# Designing a minibinder against a sugar isomerase domain

The target is the sugar isomerase (SIS) domain of glutamine--fructose-6-phosphate aminotransferase from Gluconobacter oxydans.

Target sequence: MAAVVAQARDVLYLGRGICTPIAFEGALKLKEISYIHAEAYAAGELKHGPISLIDQTVPVVAIAPSTILFDKTLSNLQEAKARGGRILAFTDAEGAKRLEGVAEQVVIMPDVDAFVAPILYAIPVQMLAYEVALLKGTDVDQP

Starting binder, 65 residues: QNSKSDNEYEFRIEFPPSDKRGLDFIRNFLQSDFIKELAEAAGVSLLLEKDPKDPNVLILTIRKR

Modelled complex:
């Protein structure tokens, strides 16, 4: 996952509900330590403009636990894939099954209760930014 | 891996011995204001500890408030 992001100039992050701030923090960290043009959008905002920026050179990082919002998130990812976007998702085992044929790469998180999931998902999203910075040789210690 | 009660989860986060910076990066993130605000929004409290027996492991406890 990090290798795909490290090669990109532009990266989109998507999340719905409580995953929206996780997407924003992930995009911010990626910009801060890797200098990649990363932007986060609430997944419902994708079709109002950002969708036109997606092509084969733009990784789309989705924070997509299999919650009640999953079907809407899946629809947004299918639209991004139709534009050629490279879909990289953090999800659970159920979500991974439903993302078959849509997501290029998936990180499968433990199946946990809803009150745990936001905290659990925030960790690998931040680790992604760290790993991309290592691949690009940038300084991960910068604020 | 994890122990579970009705209201509590405990997670072990393991880092390669060669990746001490990665451990510090995640530890600092888990102590950030962002995570504190996210935990409040989710209705949970967090406890972050280093494993006293393994310096390459962080232990994160998530408890429903």
């Amino acid at each position: 996952m990090a290798a795909v992001v490290a090669q990109a100039r532009d990266v989109l992050y998507l999340g719905r509900g409580i995953c929206t701030p996780i997407a924003f923090e992930g995009a911010l960290k990626l910009k801060e330590i890797s200098y990649i043009h990363a932007e986060a959008y609430a997944a419902g905002e994708l079709k109002h403009g950002p969708i036109s920026l997606i092509d084969q050179t733009v990784p789309v990082v989705a924070i997509a636990p299999s919650t009640i919002l999953f079907d809407k998130t899946l629809s947004n990812l299918q639209e991004a894939k139709a534009r050629g976007g490279r879909i990289l998702a953090f999800t659970d085992a159920e979500g991974a099954k439903r993302l078959e044929g849509v997501a290029e790469q998936v990180v499968i998180m433990p199946d946990v209760d809803a009150f745990v999931a936001p905290i659990l998902y925030a960790i690998p999203v931040q680790m992604l930014a760290y790993e991309v910075a290592l691949l690009k040789g940038t300084d991960v210690d910068q604020p | 891996q994890n122990s579970k009660s009705d209201n509590e989860y405990e997670f072990r986060i393991e880092f390669p011995p060669s990746d001490k910076r990665g451990l510090d990066f995640i530890r600092n993130f888990l102590q950030s204001d962002f995570i504190k605000e996210l935990a409040e929004a989710a209705g949970v409290s967090l406890l972050l500890e280093k494993d006293p027996k393994d310096p390459n492991v962080l232990i994160l406890t998530i408890r429903k408030r």

The target's site is largely helical, with a hydrophobic stretch from Phe115 to Tyr130 beside Ile18, Pro21 and Ile22. Nearby loops carry the acidic Asp113, Asp139 and Asp141. The binder meets this surface with two helices, three strands and their loops.

All structures and binding effects here are computed predictions, not laboratory measurements. Each trial modifies the running best, initially the starting binder.

## Trial 1: S3K/I26M

If S3K/I26M were the only difference from the running best, would binding stay the same?

Prediction: No, it would increase greatly. Loop residue Ser3 had no steady contact, whereas Lys3 forms a salt bridge with target Asp113. In helix 1, Met26 covers target Ile123 and Met127 as isoleucine did, and binder Ala42 now meets target Pro118. The charge pair is a plausible cause, though neither substitution is tested alone. Both are carried forward.

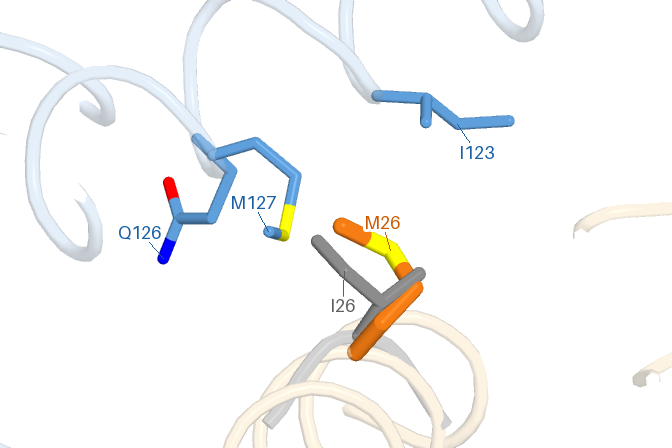
I26M beside target Ile123, Gln126 and Met127, with the old side chain gray, the new one orange and the target's residues blue. Dashes in these pictures mark polar contacts in a single prediction; the discussion ignores those that don't recur across predictions.

## Trial 2: D6P/R27Q/N28D

Plainly put, does D6P/R27Q/N28D help or harm binding?

Prediction: Neither, really. Binder loop position 6 only grazes target Asp113 and Phe115, as aspartate or proline. Positions 27 and 28 in helix 1 make no steady contact before or after, which may explain why their charges can change. The running best stands.

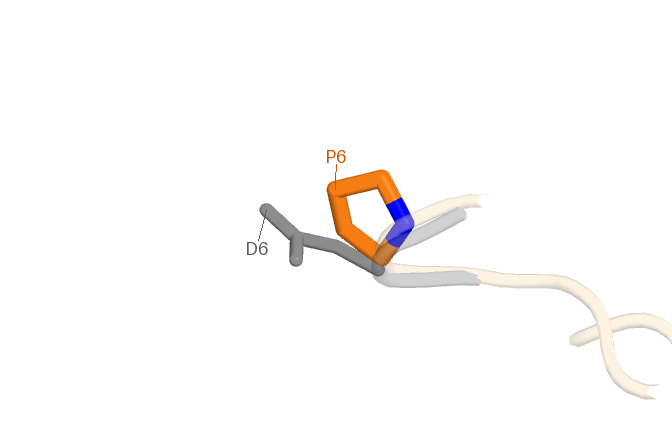
D6P, with no target residue near enough to draw.

## Trial 3: N28D/A41M

Does N28D/A41M leave binding unchanged?

Prediction: No, binding goes down sharply. Binder Asp28 still has no steady contact. In helix 2, Met41 presses against target Ile18, which alanine only brushed. Since N28D was tolerated in trial 2, suspicion falls on methionine, but the added contact does not explain the loss. Neither is kept.

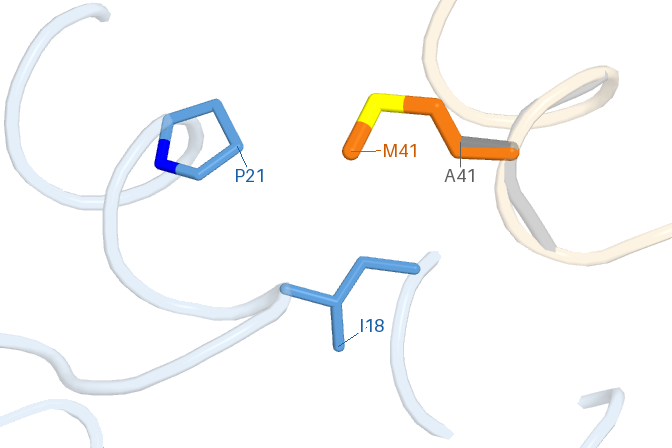
A41M beside target Ile18 and Pro21.

## Trial 4: Y9K/M26I/F34M

Is Y9K/M26I/F34M likely to strengthen binding?

Prediction: No, it probably weakens it greatly. In strand 1, Tyr9 lay against target Val112, Asp113, Phe115 and Val116, hydrogen bonding to Asp113 and its backbone. Lys9 retains only Val116, and the binder's Lys3 salt bridge disappears. Ile26 and, in helix 2, Met34 keep their predecessors' partners. Losing tyrosine's ring and hydrogen bonds seems the likeliest cause, and the set is discarded.

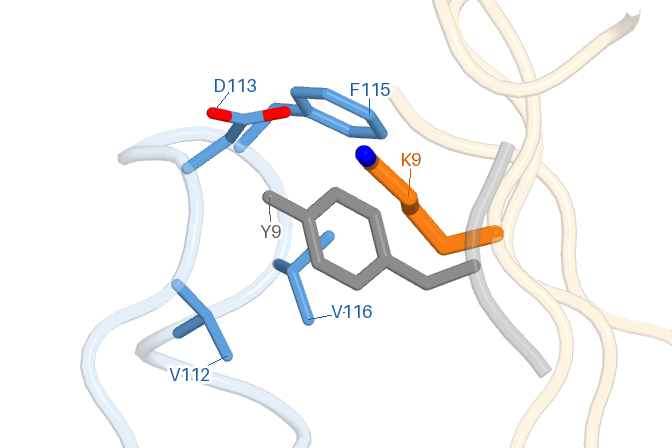
Y9K beside target Val112, Asp113, Phe115 and Val116.

## Trial 5: N2P/D6P/S45D

Would dropping N2P/D6P/S45D from the panel mean missing a better binder?

Prediction: Yes, keep it; it binds better. Binder positions 2, in the opening loop, and 45, in strand 2, have no steady contact before or after, and position 6 still only skims the target. Prolines might stiffen the loop carrying Lys3, but the contacts do not explain the gain. All three join the running best.

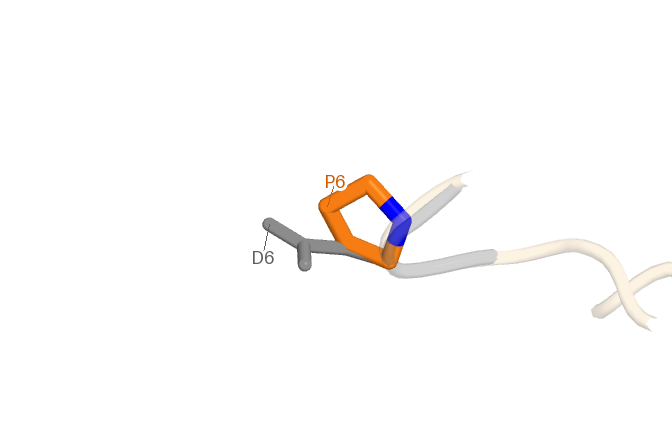
D6P, with no target residue within drawing distance.

## Trial 6: K3N/P6K/F29H

Is K3N/P6K/F29H an upgrade over the running best?

Prediction: No, it is a large downgrade. Binder Asn3 loses the salt bridge to target Asp113, and Lys6 finds no steady partner. In helix 1, Phe29 rested on target Ala122 and Gln126; His29 keeps Gln126 and hydrogen bonds to the Ala122 backbone. That bond may be poor compensation for a lost charge pair and a less hydrophobic ring. The running best stands.

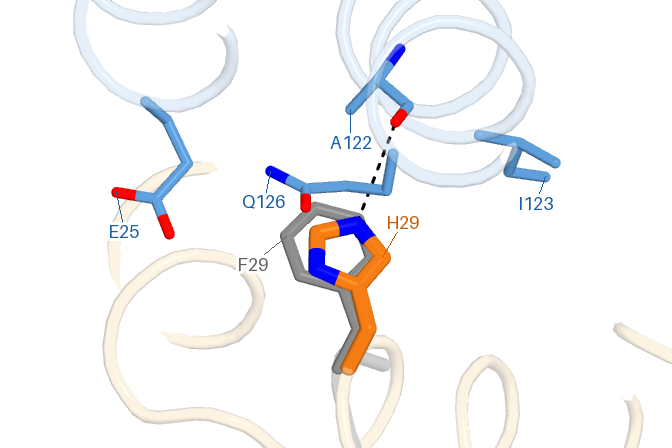
F29H beside target Glu25, Ala122, Ile123 and Gln126.

## Trial 7: K3S/P6D/A42L

With K3S/P6D/A42L as the only difference, would binding remain the same?

Prediction: No, it would decrease greatly. Binder Ser3 and Asp6 make no steady contact, although Lys4 takes over the bridge to target Asp113. In helix 2, Leu42 extends alanine's contact with target Pro118 to Phe115 and Ile119. Crowding there or an altered loop could be responsible, but this trial cannot separate them. None is kept.

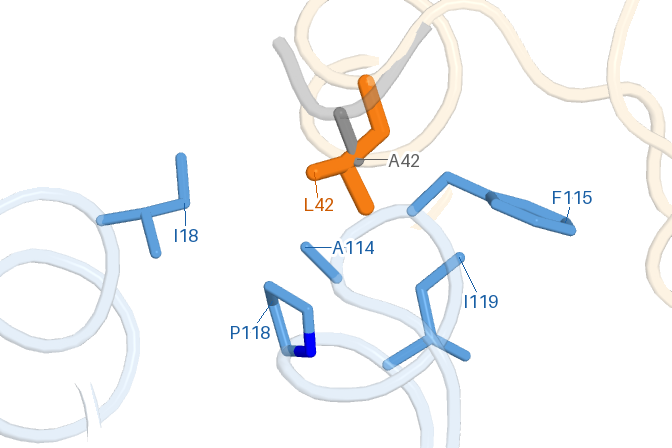
A42L beside target Ile18, Phe115, Pro118 and Ile119.

## Trial 8: P6F/I35F/K64F

Does P6F/I35F/K64F help binding or harm it?

Prediction: It harms it badly. Binder Phe6 has no steady contact, while Phe35 in helix 2 settles against target Ile119, which isoleucine only grazed. In strand 3, Lys64 lay along target Phe115, but Phe64 meets Val116 instead. The binder also loses its Lys3 salt bridge and Tyr9's contact with Phe115, suggesting that the new rings disturb this edge. The set is discarded.

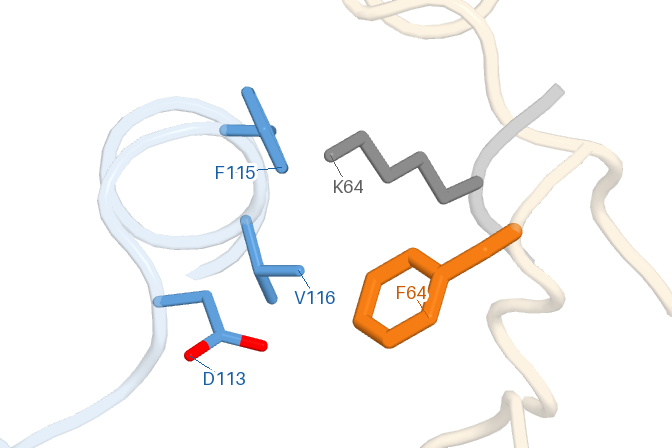
K64F beside target Asp113, Phe115 and Val116.

## Trial 9: I13L/D19L/I62F

Is binding unchanged by I13L/D19L/I62F?

Prediction: Yes, essentially unchanged. Strand 1 position 13 still just brushes target Ile123. Loop residue Leu19 replaces aspartate's contact with target Tyr130 with packing against Met127 and Glu131, while hydrogen bonding to Tyr130 through its backbone. In strand 3, Phe62 keeps target Ile119 and adds Val116. These positions seem to accept such hydrophobic groups without net benefit, so the running best stands.

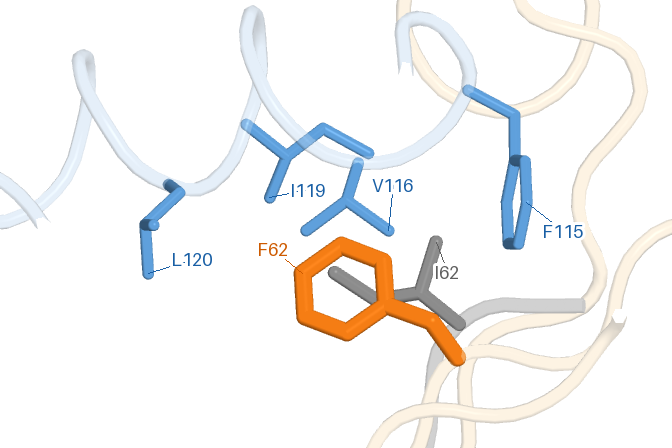
I62F beside target Phe115, Val116, Ile119 and Leu120.

## Trial 10: F11M/I35A

Should we expect F11M/I35A to strengthen binding?

Prediction: No, it probably weakens it considerably. In strand 1, Phe11 covered target Val116 and Leu120; Met11 shifts to Leu120 and Ile123. Binder Ala35 gives up isoleucine's faint contacts, and Tyr9 loses its hold on target Asp113. The Phe11 ring may help position Tyr9, though shrinking residue 35 could also loosen the binder's fold. Neither is kept.

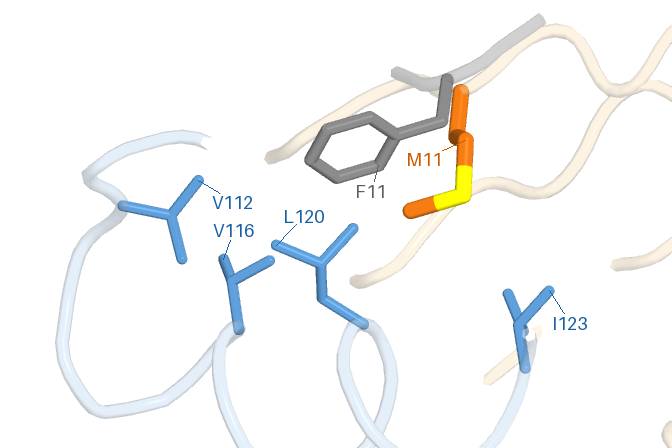
F11M beside target Val112, Val116, Leu120 and Ile123.

## Trial 11: L30E/A42V

Would leaving out L30E/A42V cost us a better binder?

Prediction: No, leave it out; binding declines steeply. In helix 1, Leu30 touched target Ile123, whereas Glu30 has no steady partner. Binder Val42 keeps target Pro118 and adds Ile119. A carboxylate plausibly suits this oily surface poorly, but both trials that enlarge Ala42 have fared badly, so the blame remains uncertain.

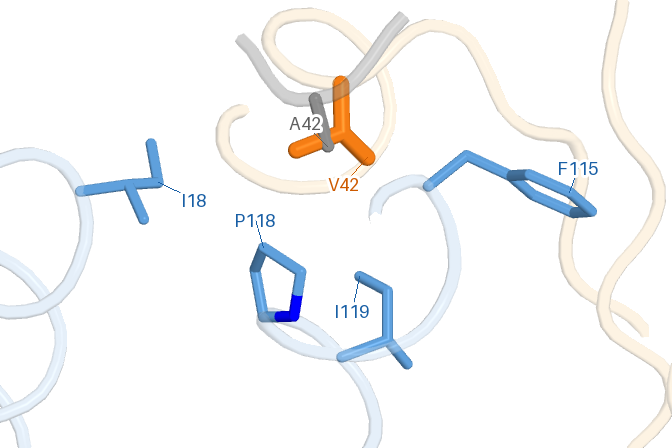
A42V beside target Ile18, Phe115, Pro118 and Ile119.

## Trial 12: F34W/K64L

Does F34W/K64L improve on the running best?

Prediction: No, it is a major step down. Binder Trp34 meets target Pro21, Ile22 and Glu25, as phenylalanine did. Leu64 leaves target Phe115 for Asp113 and Val116. The Lys3 salt bridge goes, along with Tyr9's packing on Phe115 and part of its hydrogen bonding. The resemblance to trial 8 points toward position 64. Neither is kept.

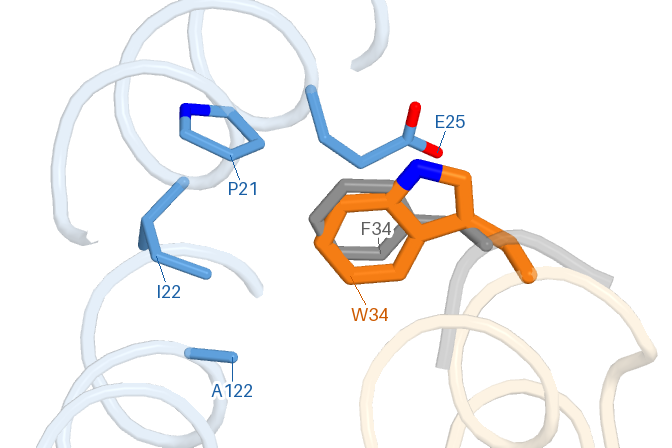
F34W beside target Pro21, Ile22, Glu25 and Ala122.

## Trial 13: L38F/K64I

If only L38F/K64I changed, would binding hold steady?

Prediction: No, it would fall sharply. In helix 2, Phe38 keeps leucine's contacts with target Ile18, Ile22, Pro118 and Ile119 and adds Pro21. Binder Ile64 shifts just as Leu64 did, with the same losses at Lys3 and Tyr9. This recurrence suggests that Lys64 helps organize the edge around target Phe115, although it is never changed alone. The running best stands.

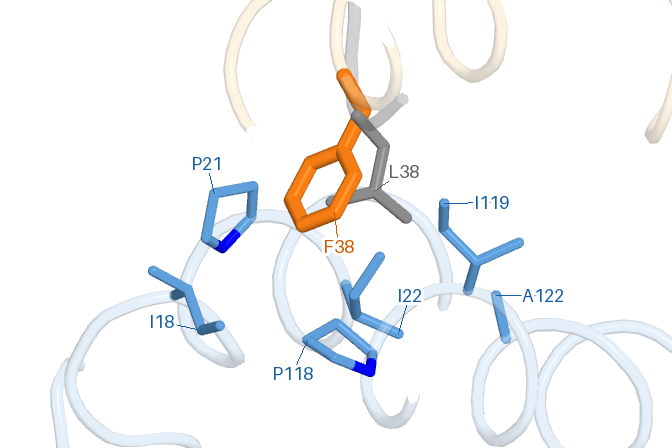
L38F beside target Ile18, Pro21, Ile22, Pro118 and Ile119.

## Trial 14: K3R/D19S/I62N

In plain terms, is K3R/D19S/I62N helpful or harmful?

Prediction: Very harmful. Binder Lys3, Asp19 and Ile62 engaged target Asp113, Tyr130 and Ile119, respectively. The variant has no reliably modelled position on the target, so its contacts cannot be read. Arginine preserves the charge and position 19 has tolerated change, leaving polar Asn62 beside a hydrophobic patch as a tentative suspect. The set is discarded.

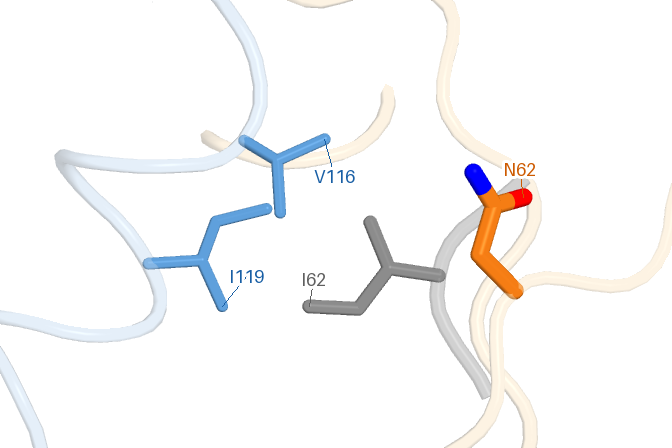
I62N beside target Val116 and Ile119.

## Trial 15: Y9D/R21K

Does Y9D/R21K leave binding where it was?

Prediction: No, binding drops a long way. Binder Asp9 only grazes target Phe115, losing tyrosine's packing and hydrogen bonds, and the Lys3 bridge also goes. In helix 1, Arg21 paired with target Asp139 and Asp141, while Lys21 keeps only Asp141. With both charges tried at position 9 faring badly, losing tyrosine is the likelier cause. Neither is kept.

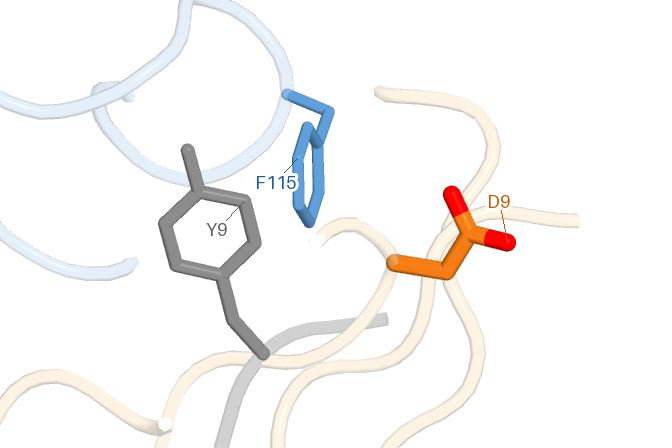
Y9D beside target Phe115, with the old binder laid onto the new pose.

## Trial 16: P6D/R21E

Is P6D/R21E likely to tighten binding?

Prediction: No, it is probably neutral. Binder Asp6 skims the target as proline did. Glu21 gives up the salt bridges to target Asp139 and Asp141 and rests against Tyr130. Tolerance of this charge reversal suggests that those bridges contribute little, strengthening the case against Y9D in trial 15. The running best stands.

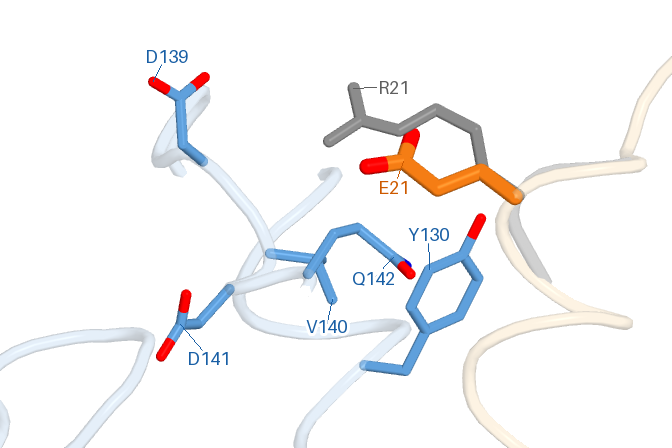
R21E beside target Tyr130, Asp139, Val140 and Asp141.

## Trial 17: F15Y/A41L

Would we miss a better binder by dropping F15Y/A41L?

Prediction: No, it binds about the same. Loop residue Tyr15 keeps phenylalanine's contact with target Met127, and binder Leu41 leans on target Ile18. Met41 made that contact too, so bulk alone cannot explain the loss in trial 3. Neither substitution is carried forward.

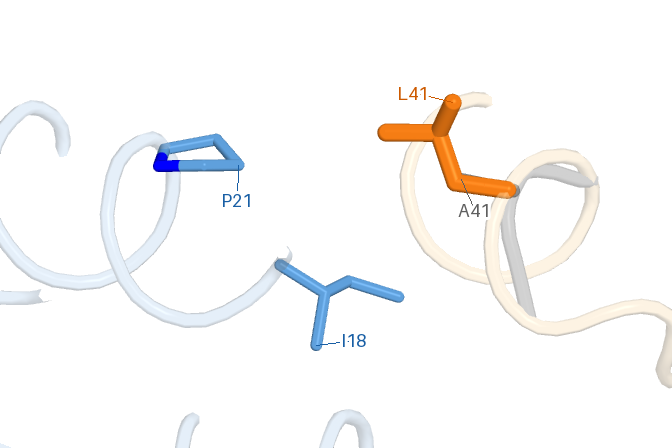
A41L beside target Ile18 and Pro21.

## The best design

The design from trial 5, carrying N2P/S3K/D6P/I26M/S45D, is the overall best. It has a confidently modelled interface and is predicted to bind far better than the start.

Final sequence: QPKKSPNEYEFRIEFPPSDKRGLDFMRNFLQSDFIKELAEAAGVDLLLEKDPKDPNVLILTIRKR

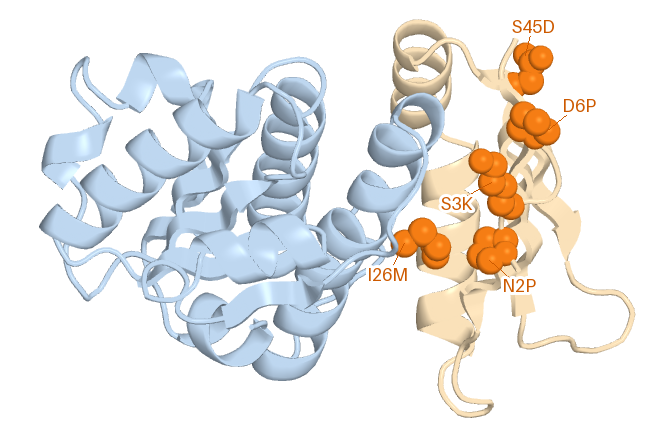
The final complex, with the target pale blue, the binder pale orange and side chains that differ from the start as orange spheres.

## What this target wants

The predictions favor a broad hydrophobic face on the binder. Phe11 covers target Val116 and Leu120, while Met26, Phe29 and Leu30 line the stretch from Ala122 to Met127. Phe34 and Leu38 meet the patch around target Ile22, and a hydrophobic residue at 62 covers Ile119. Binder Phe25 packs against target Lys29, Ile33, Gln126 and Tyr130, though it is never varied.

Around target Asp113 and Phe115, the predictions favor specific chemistry from the binder: tyrosine at 9 for packing and hydrogen bonds, lysine at 3 for a salt bridge, and lysine at 64 lying along the ring. Binder positions 19, 21, 27 and 28 appear more forgiving.

They disfavor charge at binder positions 9 and 30, polar replacements at 29 and 62, hydrophobic replacements at 64, and enlarging Ala42. Because substitutions came in groups, each preference is an inference, and added contact alone does not reliably improve predicted binding.